User: The target is Excinuclease ABC subunit B from Flavobacteriales, possibly just one domain of it.

Target sequence: MIQDKDFTLRLIRQLSQALEKLLLGKPEESLMQKELDFDSLMKDIFKIDFLELSLKSKEEIIEMVRLRESRDHVDYYEMLGNVFMFHFRTEDKLNFAEKAKFFYELYLQTSGIFAMPIINRINELNAVLK

Starting minibinder: SEEEDEEELDELVERFLDMLERAKSPEEVEEIIEEAKEELRELLEEFRAEGGPELESYVKDVMFFLELLKERYIKKFEEEREYRRSRRRRRRRR

The predicted pose of the binder on its target:
Amino acid sequence: MIQDKDFTLRLIRQLSQALEKLLLGKPEESLMQKELDFDSLMKDIFKIDFLELSLKSKEEIIEMVRLRESRDHVDYYEMLGNVFMFHFRTEDKLNFAEKAKFFYELYLQTSGIFAMPIINRINELNAVLK
Amino acid sequence: SEEEDEEELDELVERFLDMLERAKSPEEVEEIIEEAKEELRELLEEFRAEGGPELESYVKDVMFFLELLKERYIKKFEEEREYRRSRRRRRRRR
């Protein structure tokens, strides 16, 4: 159903944009409320919560994305980068940093967009991982 | 001004992206990226002489971004080559 595909893409963009605001804005104001909304959105998008997603390898997550429409892959990569970046800043796990960097680089490669906020986050992640 | 320099860099990036989209071989991609890096090195030297570290950092970020795009465009040609090789193997077995 065309409605279902458009609905999922809107959820991906809502989750990604909400996380983007937290990564750029005033996180103390909305962090806990946004986190509750994030798991609900994640379940609607992937049918799993972040905890379950975080236990999957990068390769397993890519396969989940490859099952979706090719034209939407760029939005999935951006959203996944933002999800793992947010949780890395909250939980300080290097595994999350590795995944955030991986999906952010895929986003840049796939989109061809010179996105300075994302490049700045990759620079931050590189400092931690190296 | 710093704003004018950033606009010049943005226009340069857009020009190289357009060239990469029109590239017809991995060799052409390599040539385009090397040309872009040379132009960026010239800008970097100019910015070091008169600009602040923020403009220098911006140029380095552009170089990093172009290297990621180089991989994307070269991979595109490699995937086409692997697709053709895979189709030939299936035809030979049948």

All structures and outcomes here come from computation, with no affinity measured. What does L68I do to the binder?

Expert: It gives a much poorer predicted binder. L68, on the binder's third helix, rests against target E105, L108 and Q109, with a backbone hydrogen bond to Q109. With isoleucine, the complex cannot be modelled reliably. Branching nearer the backbone may fit badly in this setting, so the starting design remains the template.

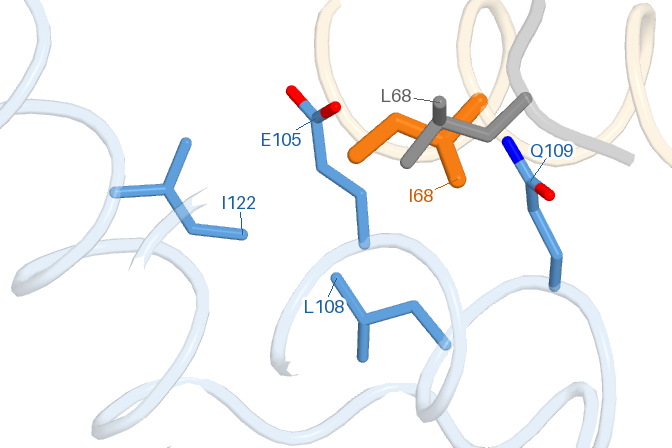
L68I near target E105, L108, Q109 and I122, with the old side chain gray, the new one orange and target residues blue. These views use one predicted model apiece and draw its polar contacts as dashes; the text follows the consensus of the predictions, so the two can differ.

User: What about L68N?

Expert: This variant is a far poorer predicted binder, with no dependable placement on the target. Asparagine is about leucine's size but polar, which probably suits the greasy target L108 badly.

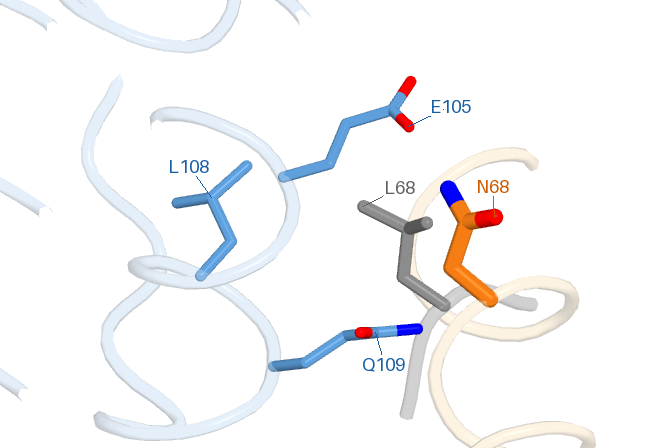
L68N laid onto the template's pose, beside target E105, L108 and Q109.

User: And L68Y?

Expert: Again the predicted binder is much poorer, and its position is uncertain. A rigid ring may be too bulky for the space leucine occupies against the target helix.

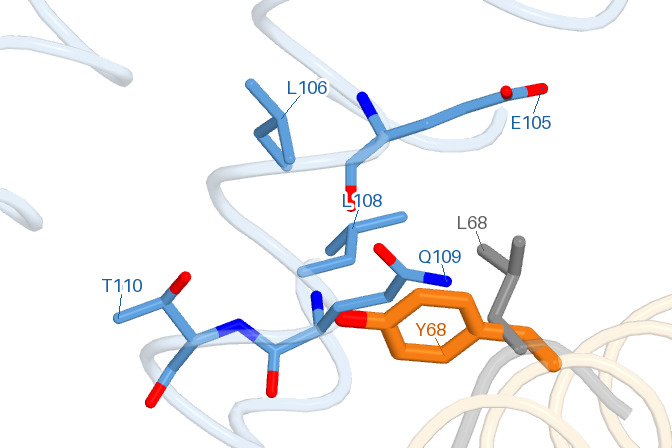
L68Y overlaid on the template's pose, near target E105, L108 and Q109.

User: How does R72G fare?

Expert: It makes a better predicted binder and becomes the template. Binder R72, a helical turn beyond L68, lies against target Q109 and hydrogen-bonds to the backbone of Q109 and T110. Glycine only grazes Q109, while binder F65 gains contact with target I119. Removing the long side chain may let the helix settle more favorably, outweighing the lost bonds.

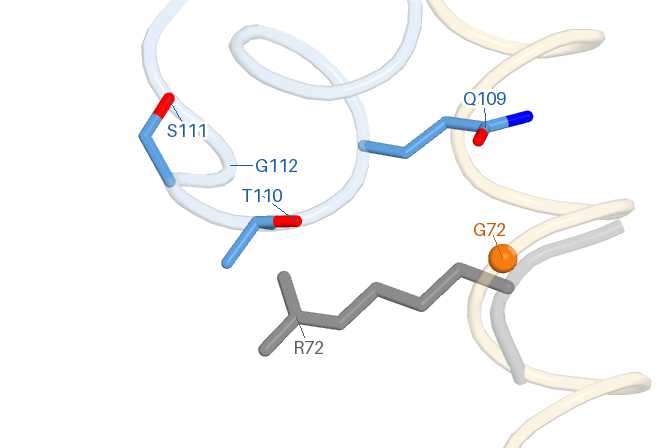
R72G beside target Q109, T110, S111 and G112.

User: What happens with F65Y+E71Q?

Expert: The result is a far poorer predicted binder that cannot be placed with confidence. Binder F65 nestles among target L108, I119 and the G112, I113 and F114 loop, whereas binder E71 only brushes Q109. An added hydroxyl in that hydrophobic patch is a plausible cause, but the substitutions are not separated.

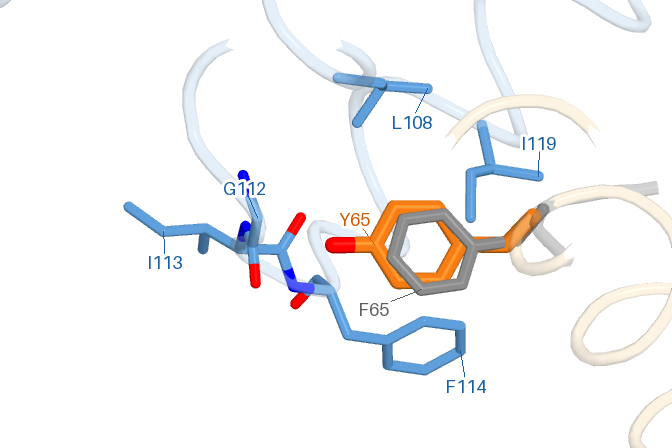
F65Y among target L108, G112, I113, F114 and I119.

User: What does L68I do on the current template?

Expert: Here it yields a better predicted binder and is carried forward. Isoleucine keeps leucine's contacts with target E105, L108 and Q109, including the backbone hydrogen bond. Binder F64 gains target N123, while binder D61 loses target M116. Only R72G distinguishes this from the first variant, so the missing arginine may leave the helix free to accommodate isoleucine.

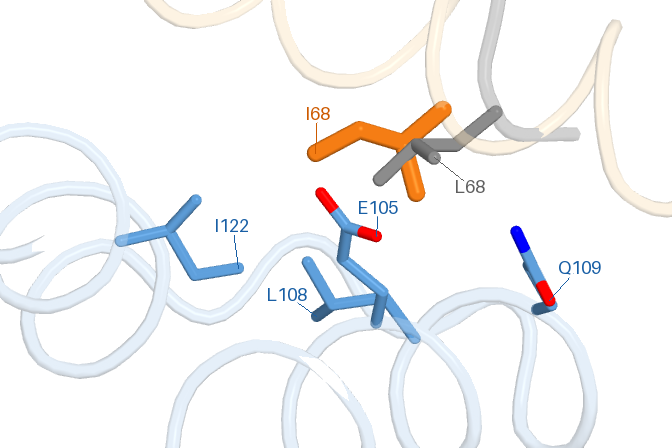
L68I beside target E105, L108, Q109 and I122.

User: And D61M+F65M?

Expert: That pair is a much poorer predicted binder, with no trustworthy model of the complex. In the template, binder D61 touches target F114 and I119, both also met by binder F65. Losing the aromatic ring could be costly, though this variant cannot apportion the effect.

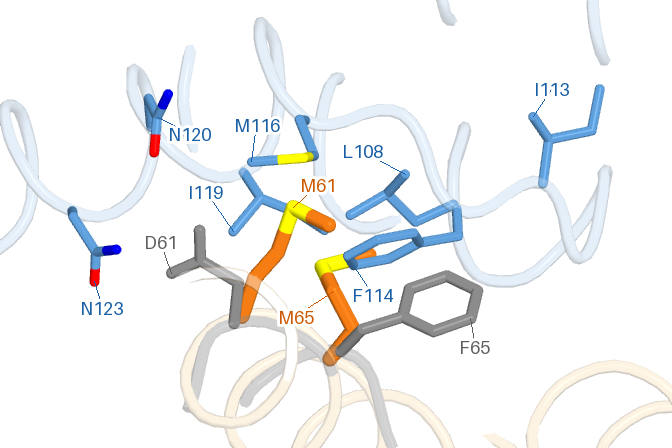
D61M+F65M laid onto the template's pose, near target L108, F114, M116, I119 and N123.

User: What about V62T+I68A?

Expert: A far poorer predicted binder results, and its placement is unresolved. Threonine brings a hydroxyl to where binder V62 meets target F114, and alanine removes most of the side chain covering target L108. Either could weaken the hydrophobic fit.

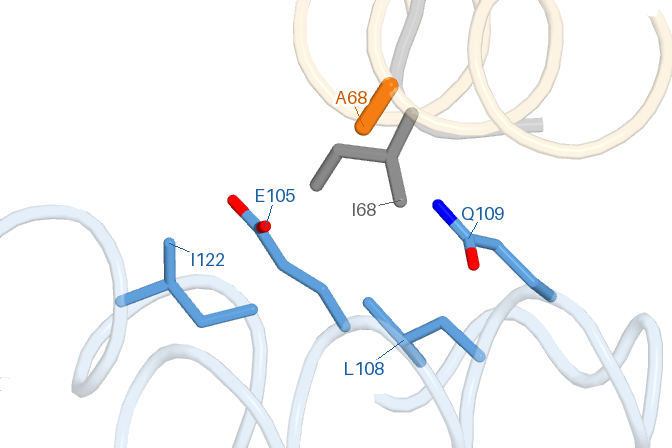
I68A overlaid on the template's pose, near target E105, L108, Q109 and I122.

User: How does D61Q compare?

Expert: It is a comparable predicted binder, so the template keeps D61. Glutamine retains target F114, exchanges I119 for M116 and hydrogen-bonds to N120. The gains and the loss may roughly cancel.

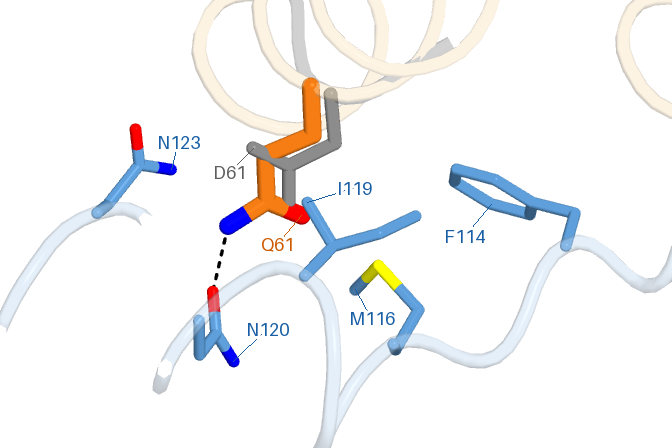
D61Q among target F114, M116, I119, N120 and N123.

User: What does F65M do alone?

Expert: It produces a much poorer predicted binder, without a reliable bound arrangement, so it could by itself account for the D61M+F65M result. Methionine is hydrophobic, but its flexible chain probably cannot replace a flat ring between target L108, F114 and I119.

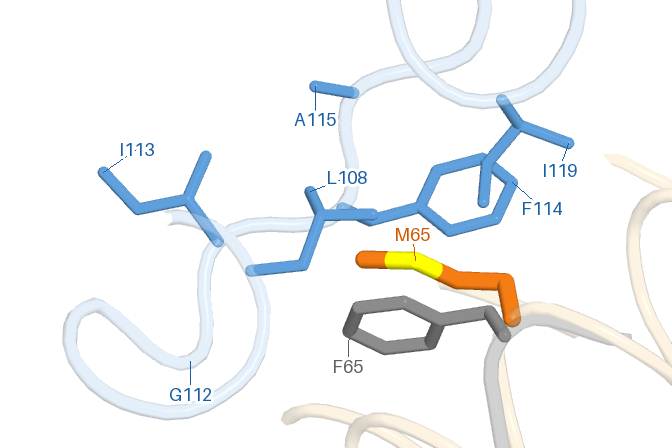
F65M near target L108, G112, I113, F114 and I119.

User: And F65D?

Expert: This too is a far poorer predicted binder, with no clear docking position. Aspartate removes the ring and would put a charge in a largely nonpolar site, where shedding water is likely expensive.

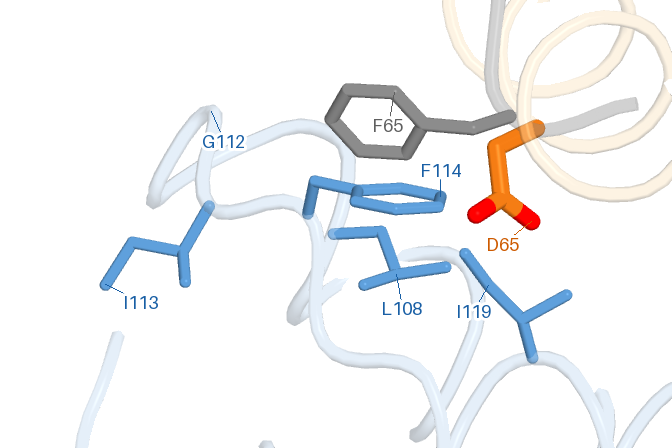
F65D laid onto the template's pose, near target L108, G112, I113, F114 and I119.

User: What comes of L17K?

Expert: The variant is a better predicted binder and takes over as the template. L17, on the binder's first helix, only skims target G112. Lysine lies against that glycine and hydrogen-bonds to its backbone. Its long chain and terminal amine seem well suited to reaching an exposed loop carbonyl.

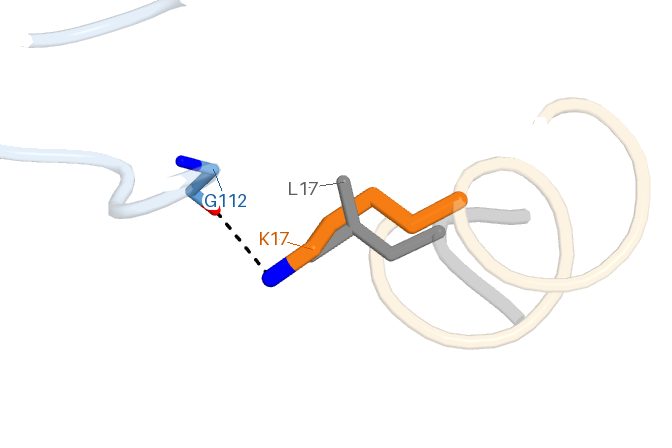
L17K beside target G112.

User: How about K17H+F64W?

Expert: Together they make a much poorer predicted binder. Histidine still touches target G112 but lacks the hydrogen bond. Binder F64 meets target I119, I122 and N123, whereas tryptophan keeps I122 and turns toward E105 and L108. Binder F65 loses target I119, and binder I68 loses target E105. Binder E71 is no longer near E105's like charge, but any relief seems outweighed by the lost bond, the larger ring or both.

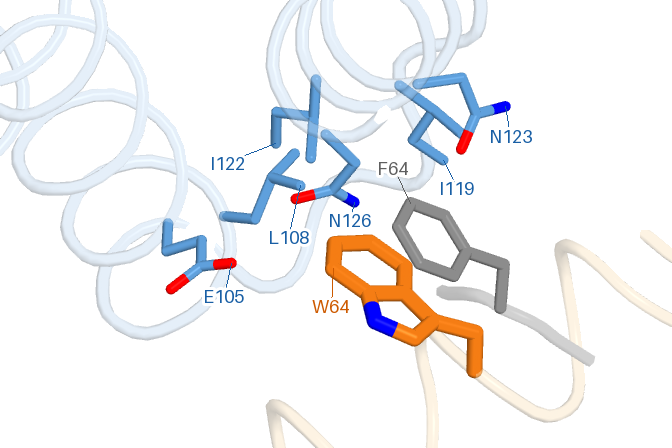
F64W near target E105, L108, I119, I122 and N123.

User: And Y73K?

Expert: It is an equivalent predicted binder, and the template stands. Neither side chain at this third-helix position makes lasting contact with the target, which likely explains the indifference.

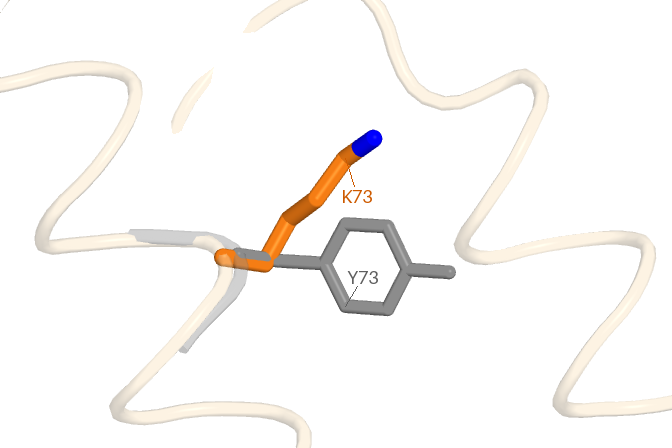
Y73K, with no target residue close enough to draw.

User: What does D61N+F64T give?

Expert: It gives a better predicted binder, and both substitutions enter the template. Binder N61 keeps target F114 and I119, adds M116 and hydrogen-bonds to N120 and N123. Binder T64 retains only I119, while binder I68 now reaches target I122. A neutral amide can both donate and accept hydrogen bonds, and a smaller neighbor may allow a closer fit, but neither substitution is tested alone.

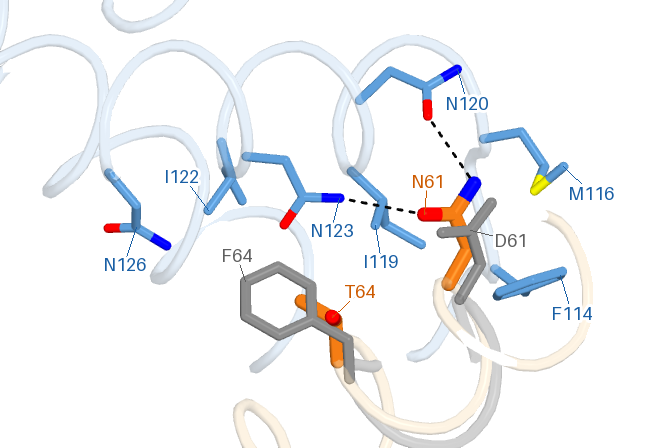
D61N+F64T near target F114, M116, I119, N120, I122 and N123.

User: What about S57E+K70A?

Expert: The predicted binder is about as good, so neither is kept. On the binder's third helix, S57 has no steady target contact and glutamate merely brushes target N120. Position 70 stays out of contact with either side chain.

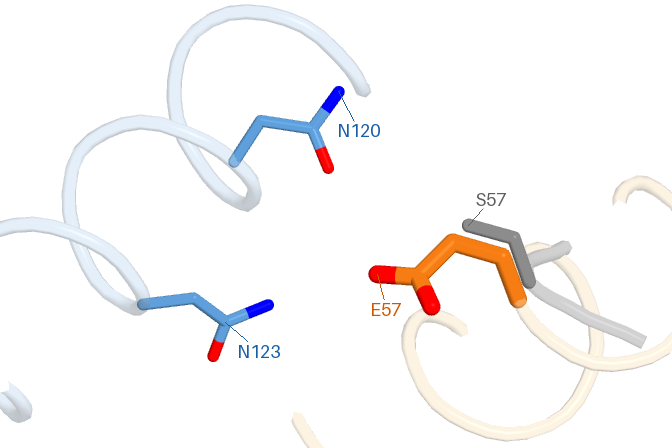
S57E near target N120 and N123.

User: And E56M+R91P?

Expert: This is a similar predicted binder, leaving the template unchanged. Neither binder position engages the target before or after. Proline can disrupt a helix, but so near the chain's end it may matter little.

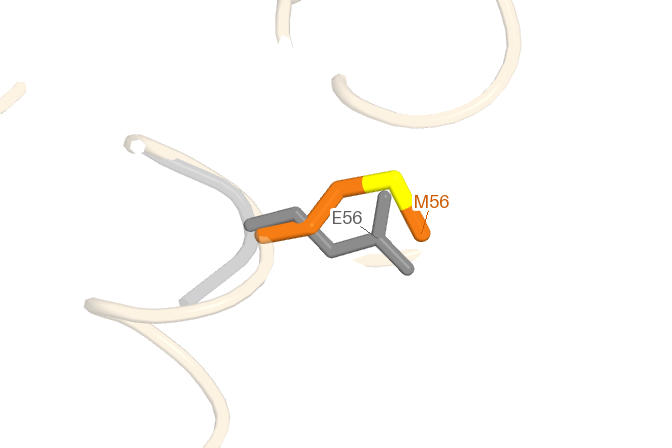
E56M, with no target residue near enough to show.

User: How does E21A fare?

Expert: It is neither a better nor a poorer predicted binder, and is not adopted. Glutamate and alanine at this first-helix position both lack a persistent target contact.

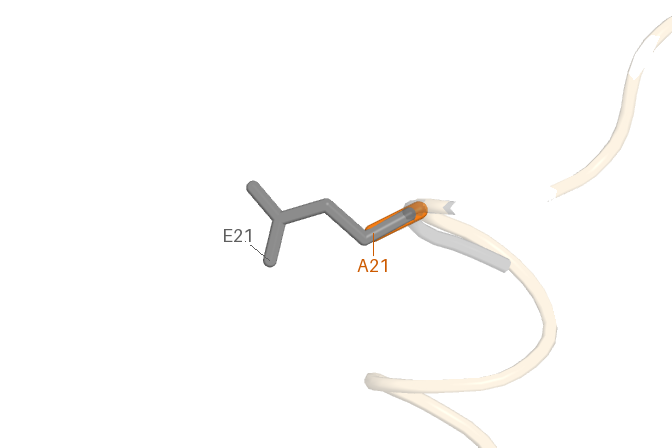
E21A, with no target residue within drawing range.

User: What about S57E by itself?

Expert: As a predicted binder it is on a par with the template, which keeps S57. The glutamate again makes only glancing contact with target N120, apparently too little to matter.

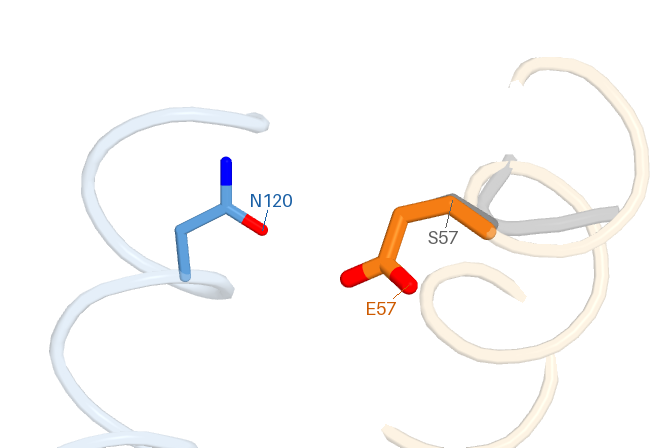
S57E beside target N120.

User: Which design is best overall, and what does this target want?

Expert: The best carries L17K+D61N+F64T+L68I+R72G. It is a far better predicted binder than the start, with a confidently modelled interface.

Final sequence: SEEEDEEELDELVERFKDMLERAKSPEEVEEIIEEAKEELRELLEEFRAEGGPELESYVKNVMTFLEILKEGYIKKFEEEREYRRSRRRRRRRR

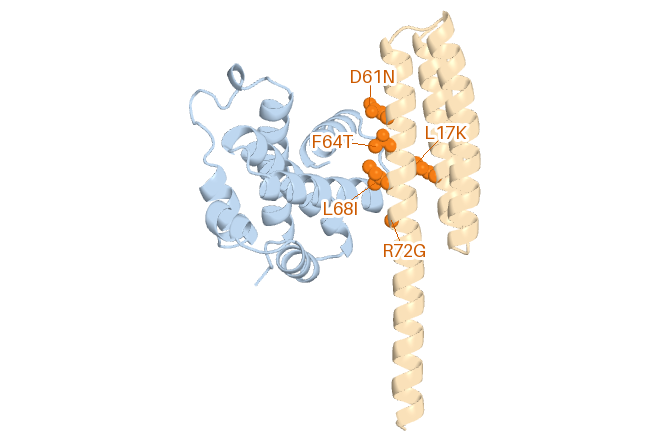
The whole final complex, with the target pale blue, the binder pale orange and side chains that differ from the start as orange spheres.

The predictions favor a helix presenting a hydrophobic face to the target's G112, I113 and F114 loop and its flanking helices. Binder F65 is central, meeting that loop, L108 and I119. Binder Y58 covers target F114 and M116, and binder V62 adds to the F114 contact. Position 68 prefers a medium aliphatic side chain against target L108 and Q109, with isoleucine favored once 72 is glycine.

Around that core, the predictions favor lysine at binder 17 to bond with the target G112 backbone, and asparagine at 61 to reach target N120 and N123, paired with threonine at 64. Binder E71 remains near the like-charged target E105, with no variant isolating its effect.

They disfavor replacing F65 with a flexible or charged residue, and asparagine or tyrosine at 68, at least alongside R72. The pairs F65Y+E71Q, V62T+I68A and K17H+F64W are also best avoided, while the substitutions tried away from the interface make little predicted difference.